# A minibinder for a Flavobacteriaceae sorting domain protein

The target is a secretion system C-terminal sorting domain-containing protein from Flavobacteriaceae.

Target sequence: MIFSGTLGTNTQSESQFAVYPNPASKGYVNITSKVAGAKNVSIFDVLGKQVVKTTLIGDRLDISKLNSGVYIVKIEQGKTSTTKKLVVK

Starting binder: GEEEEEEEAIAAADDIVDLLRLVLRRRRRVLNRALKDPKASEAYIKELRKNIKAISKMLREELAKRQ

All structures and outcomes here are computed predictions, untested by experiment.

## The target's strands around I72 and T83

The first variant carries the binder mutations L19V/V23W/M58E/E62L. In its parent, the starting design, L19, V23 and M58 converge on target I72, while E62 hydrogen-bonds to the backbone of target T83. One would expect this variant to bind far more weakly, and it is set aside. It has no reliable modelled placement; crowding by tryptophan and a charge in a nonpolar patch are both possible causes.

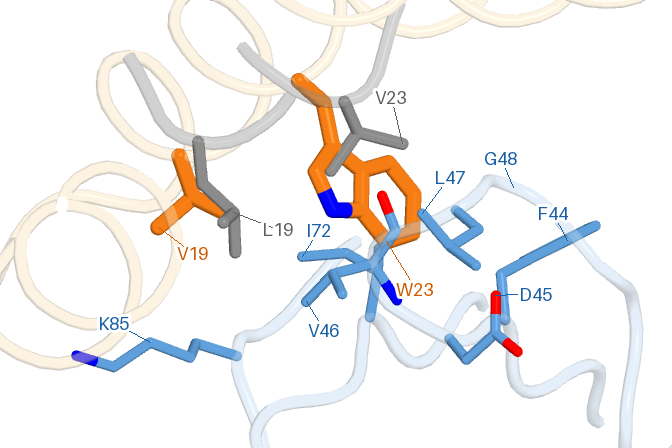
V23W and L19V near target V46, I72 and K85, with old side chains gray, new ones orange and target residues blue. Each close-up shows one of several predicted models, with close polar atoms joined by dashes; the text counts only contacts that most of the models share.

L20I/R66Q alters a helix 2 leucine lying against target I72 and T83, and a helix 3 arginine with no lasting contact. Predicted affinity turns out higher, and this variant becomes the parent. I20 touches only target T83, and Q66 remains free. Binder R26 also loses target L47, and binder M58 loses target I72, so the contacts do not explain the gain.

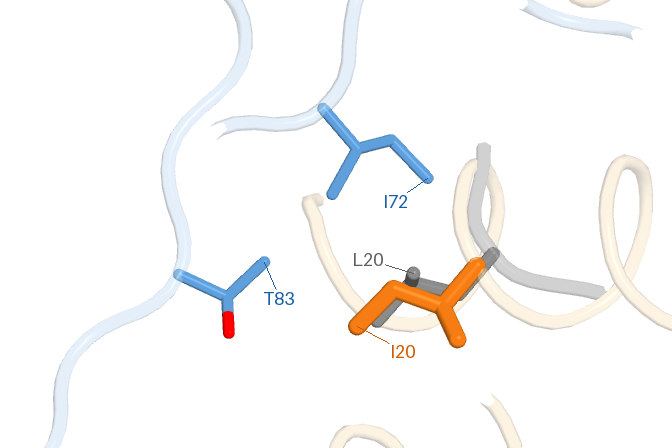
L20I beside target I72 and T83.

In A12L/I16T/A54L/E62L, the original A12 grazes target K85, I16 lies along target T83 to K85, A54 meets target F44, and E62 bonds to the target's T83 backbone. What the variant does to predicted binding is reduce it sharply. T16 and L54 retain packing, but L12 has no lasting contact and L62 cannot make the hydrogen bond. That loss, or threonine's polarity at a packing site, may be responsible.

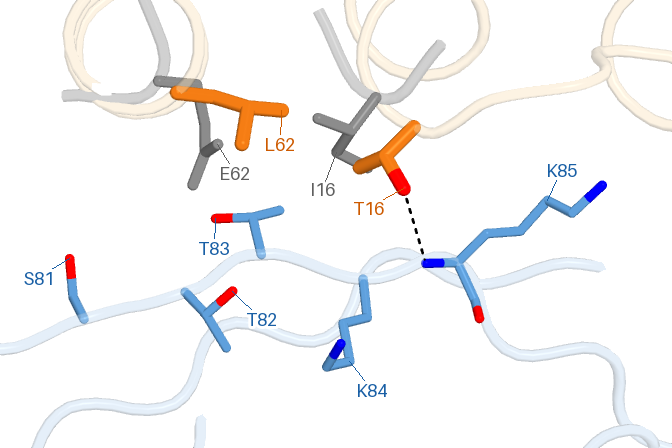
I16T and E62L along target S81 to K85.

I16Q/L19E/R27K/E61D changes two aliphatic residues, I16 on target T83 to K85 and L19 on target V70, I72 and K85. It also replaces R27, which bonds to the target backbone at L47 and G48, and E61, which pairs with target K74. All told, the variant is predicted to bind far more weakly. No dependable complex emerges, plausibly because glutamine and glutamate are costly to remove from water.

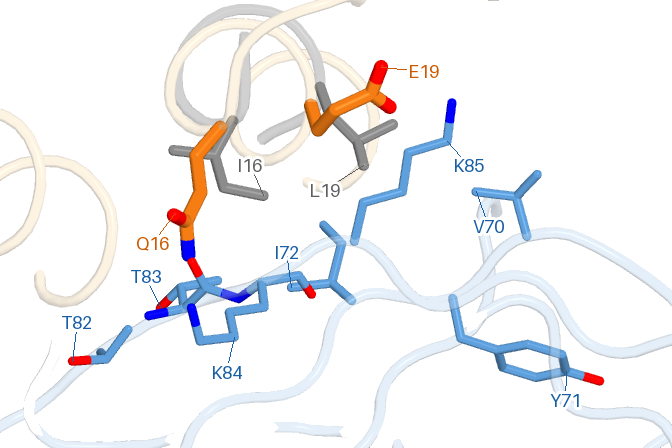
L19E and I16Q, superimposed on the parent's pose, near target V70, I72 and T83 to K85.

## The target's F44 and its neighbors

A13I/L19F/V23M/I55A replaces A13, whose backbone bonds to target K85; L19 and V23, which share target I72; and I55, which rests on target F44 and G48. One would expect much weaker binding than the parent's. The new contacts are uncertain, but larger residues may overfill the space around target I72, while alanine offers less surface to target F44.

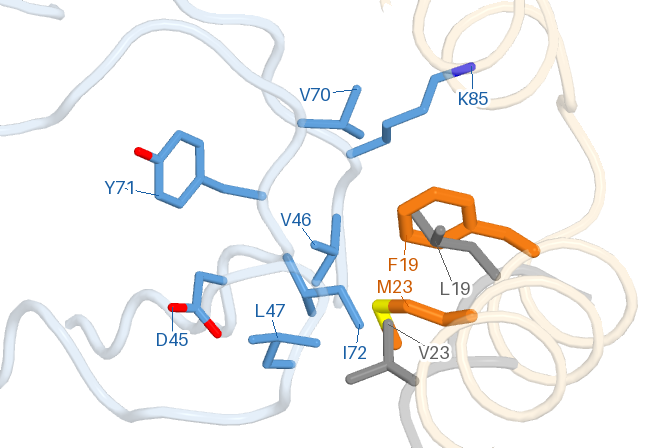
L19F and V23M near target V46, V70, I72 and K85.

A11E/I55L involves the same isoleucine, along with A11, another backbone partner of target K85. Computed affinity turns out essentially unchanged, and the parent stays. E11 keeps the hydrogen bond, which needs no particular side chain, and L55 covers target F44 and G48 as its isomer did.

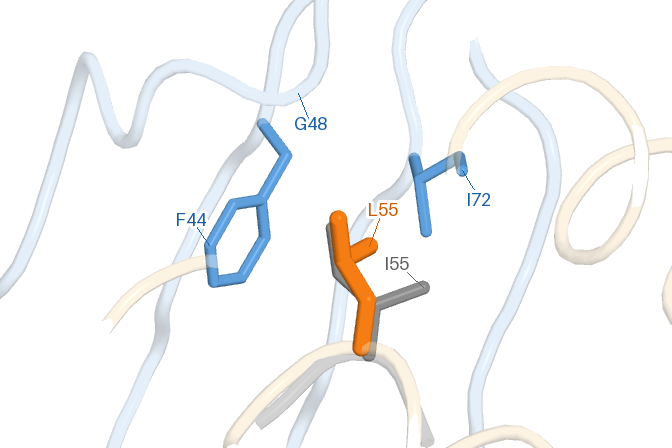
I55L with target F44, G48 and I72.

## The beginning of binder helix 2

A12N/L19V changes A12, at the fringe of target K85, and L19, which spans target V70, I72 and K85. The predicted effect on binding is a large reduction. N12 still grazes target K85, but V19 no longer reaches target V70, and binder I20 loses target T83. Valine may be too short to seat the helix, although asparagine could contribute.

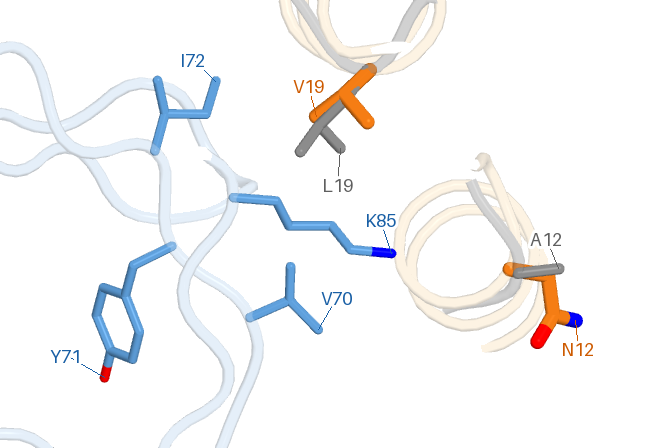
L19V and A12N near target V70, I72 and K85.

I20L/K50E/K53R/Q66R restores the starting residues at binder positions 20 and 66 and alters two lysines. Of the four old residues, only I20 has a steady partner, target T83. All told, the variant binds more weakly in the prediction. L20 regains target I72, while binder I55 loses target F44. This agrees with the earlier preference for I20 and Q66, without isolating either.

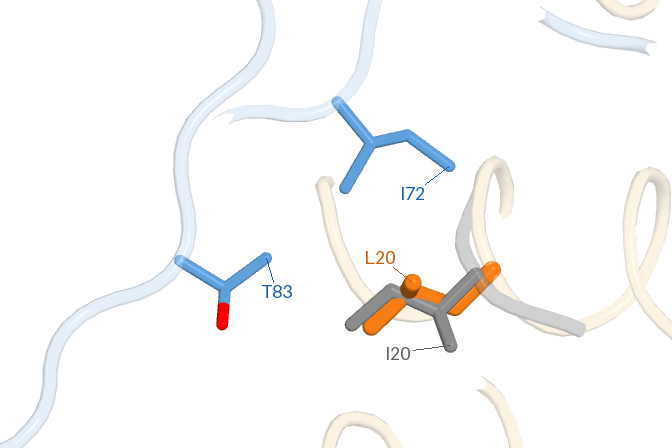
I20L beside target I72 and T83.

## Binder helix 3 and the target's G48 loop

E7T/N51D replaces E7, which has no steady partner, and N51, which brushes target F44 and G48 to Q50. One would expect this variant to bind about as tightly as the parent, which is retained. D51 stays peripheral, apparently gaining little from the opposite charge of target K49.

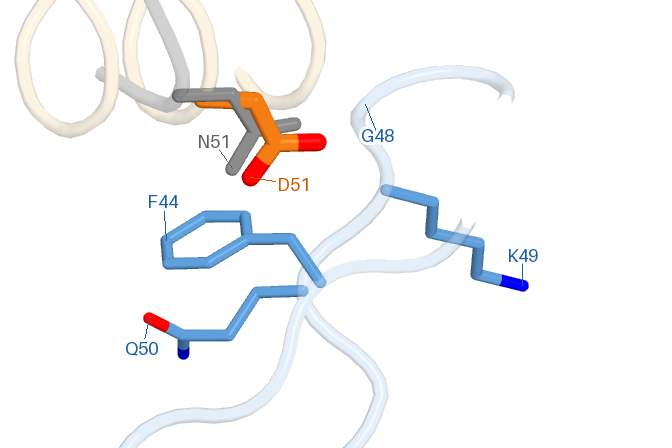
N51D near target F44, G48, K49 and Q50.

A11E/D37S/P38G/N51D revisits that peripheral asparagine and the alanine bonded to target K85, adding two residues without steady contacts where helix 2 ends. Predicted affinity turns out higher, and all four mutations pass into the new parent. The contacts are unchanged and offer no explanation. Since A11E and N51D each appeared in a neutral variant, serine and glycine may help the binder's own turn, but a combined effect is also possible.

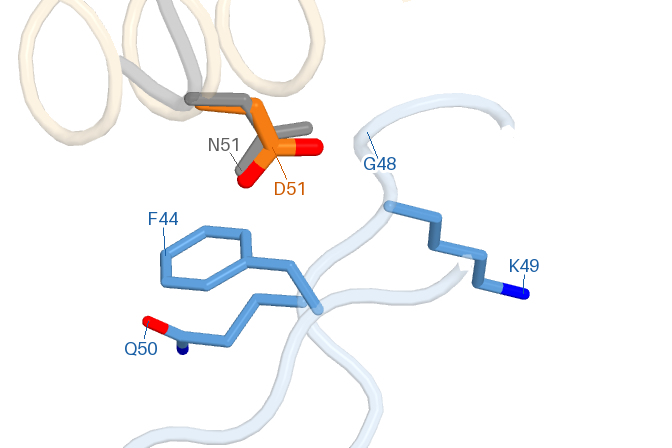
N51D with target F44 and G48 to Q50.

A12Q/V23M/M58W/E61W affects A12 near target K85, V23 on target V46 and I72, M58 on target F44, I72, K74 and T83, and E61, which bonds to target K74 and S81. What this does to modelled binding is reduce it greatly, leaving the binder's position unresolved. Two tryptophans may be too bulky against these strands, and E61W removes the charge needed for a salt bridge.

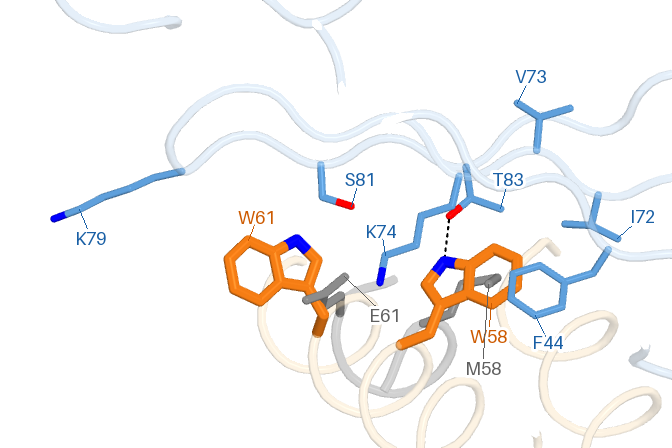
M58W and E61W near target F44, I72, K74 and S81.

In E7T/V30I/I55L/S56A, only I55 starts with steady contacts, to target F44 and G48. All told, the variant is predicted to bind more strongly, and it becomes the parent. L55 keeps both partners, I30 reaches target L47, and T7 and A56 stay free. Elsewhere, binder D51 now meets target K49, and binder E11 takes over from I10 against target V70. Isoleucine's extra carbon may help by covering the loop's leucine, though no variant tests it alone.

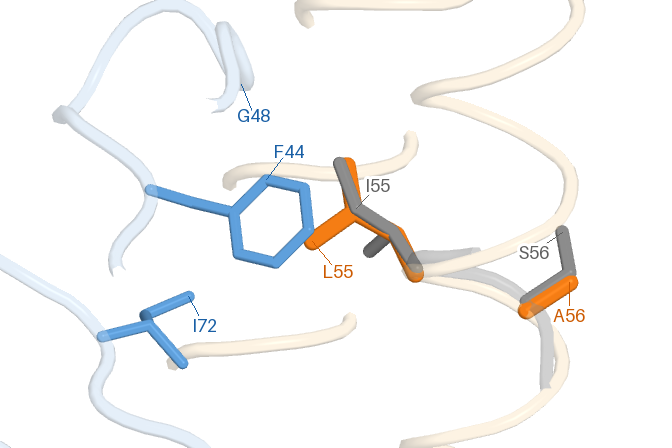
I55L and S56A, shown with target F44, G48 and I72.

## Packing sites and bonds to the target backbone

I16V/L19I/A54E/K57G alters I16 on target T83 and K84, L19 on target I72 and K85, A54 on target F44, and K57, which pairs with target E76 near the like-charged K74. One would expect about the same affinity, and the parent stays. V16, I19 and E54 preserve the packing. E54 gains a salt bridge to target K74 as binder E61 loses its own, and G57 gives up both an attraction and a repulsion. These exchanges may roughly cancel.

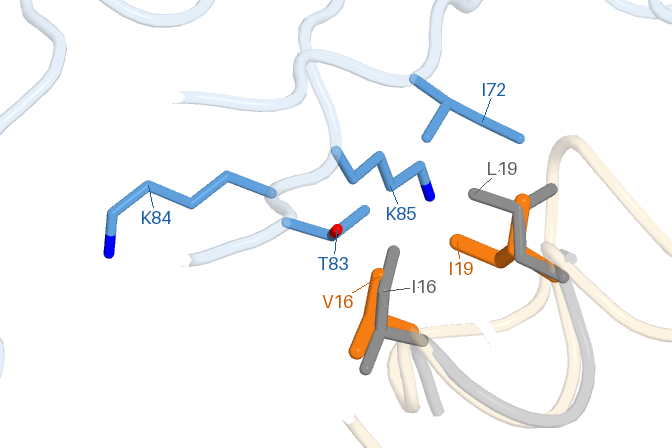
I16V and L19I beside target I72 and T83 to K85.

I16F/R26Y/R27L/L55F replaces I16 on target T83 and K84, L55 on target F44 and G48, and two arginines that bond to the target backbone from V46 to G48. Computed affinity turns out far lower, with no well-defined complex. Leucine's side chain cannot donate hydrogen bonds to the loop, and the aromatic rings may fit poorly.

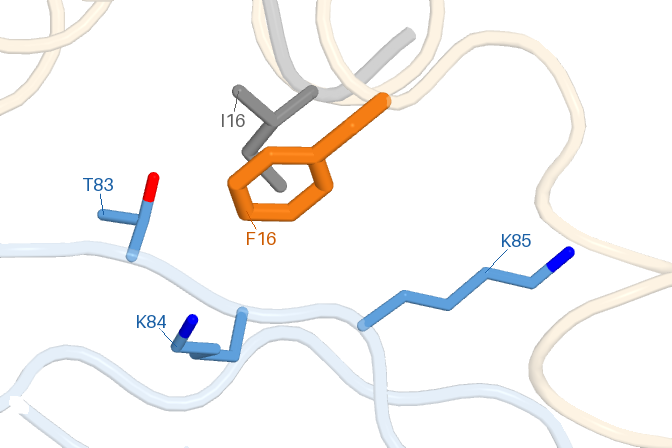
I16F with target T83, K84 and K85.

L19R/A54L/E62Q/K65Y changes L19 on target I72 and K85, A54 on target F44, and E62 and K65, which bond to the target backbone at T83 and S81. The expected effect is a large loss of binding. The model settles on no clear arrangement, but an arginine between the target's nonpolar I72 and positive K85 is a likely liability.

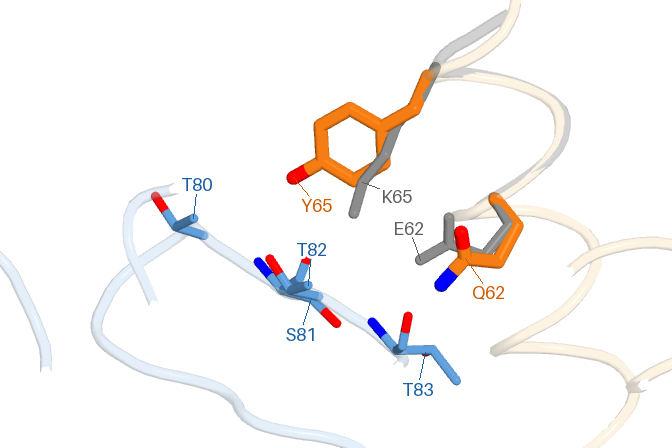
K65Y and E62Q, superimposed on the parent's pose, along target T80 to T83.

I16N/I20W/R27Y/E62M replaces three binder residues gathered on target T83, together with R27, which holds the target loop at L47 to K49. All told, predicted binding is far weaker, and the parent is kept. The new contacts cannot be assigned with confidence; lost hydrogen bonds, polarity at position 16 and bulk at position 20 could all contribute.

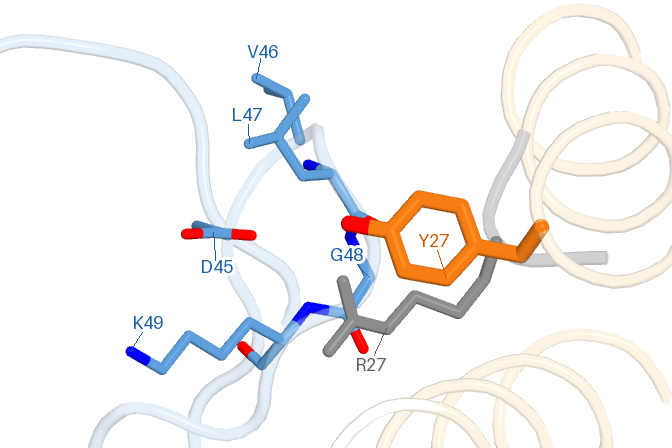
R27Y, superimposed on the parent's pose, beside target D45 to K49.

## The whole interface

The best design carries E7T/A11E/L20I/V30I/D37S/P38G/N51D/I55L/S56A/R66Q and is predicted to bind far more tightly than the starting binder.

Its sequence: GEEEEETEAIEAADDIVDLIRLVLRRRRRILNRALKSGKASEAYIKELRKDIKALAKMLREELAKQQ

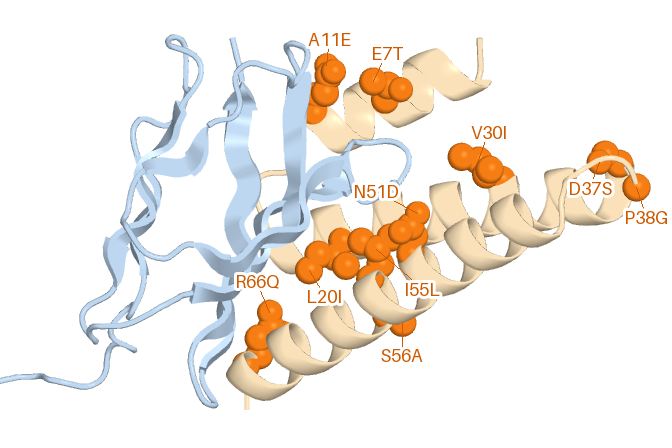
The final complex, with the target pale blue, the binder pale orange and side chains that differ from the start as orange spheres.

The predictions favor moderately sized nonpolar side chains at binder positions 16, 19, 20, 23, 55 and 58, covering target F44, V46, I72 and T83 to K85. Position 16 accepts isoleucine or valine, and positions 19 and 55 accept leucine or isoleucine. The favored binder also has I20, V23 and M58, with I30 extending the packing to target L47.

Around this patch, the predictions favor long polar side chains that reach the target backbone: binder R26 and R27 at the V46 to G48 loop, and binder E62 and K65 at T83 and S81. A binder glutamate complements target K74, and the binder's backbone at positions 11 and 13 holds target K85.

Because mutations come in groups, the cautions are inferences. The predictions argue against polar or aromatic residues at binder position 16; valine, phenylalanine or a charge at 19; extra bulk at 20, 23 or 58; a charge at 58; and replacing R27 or E62.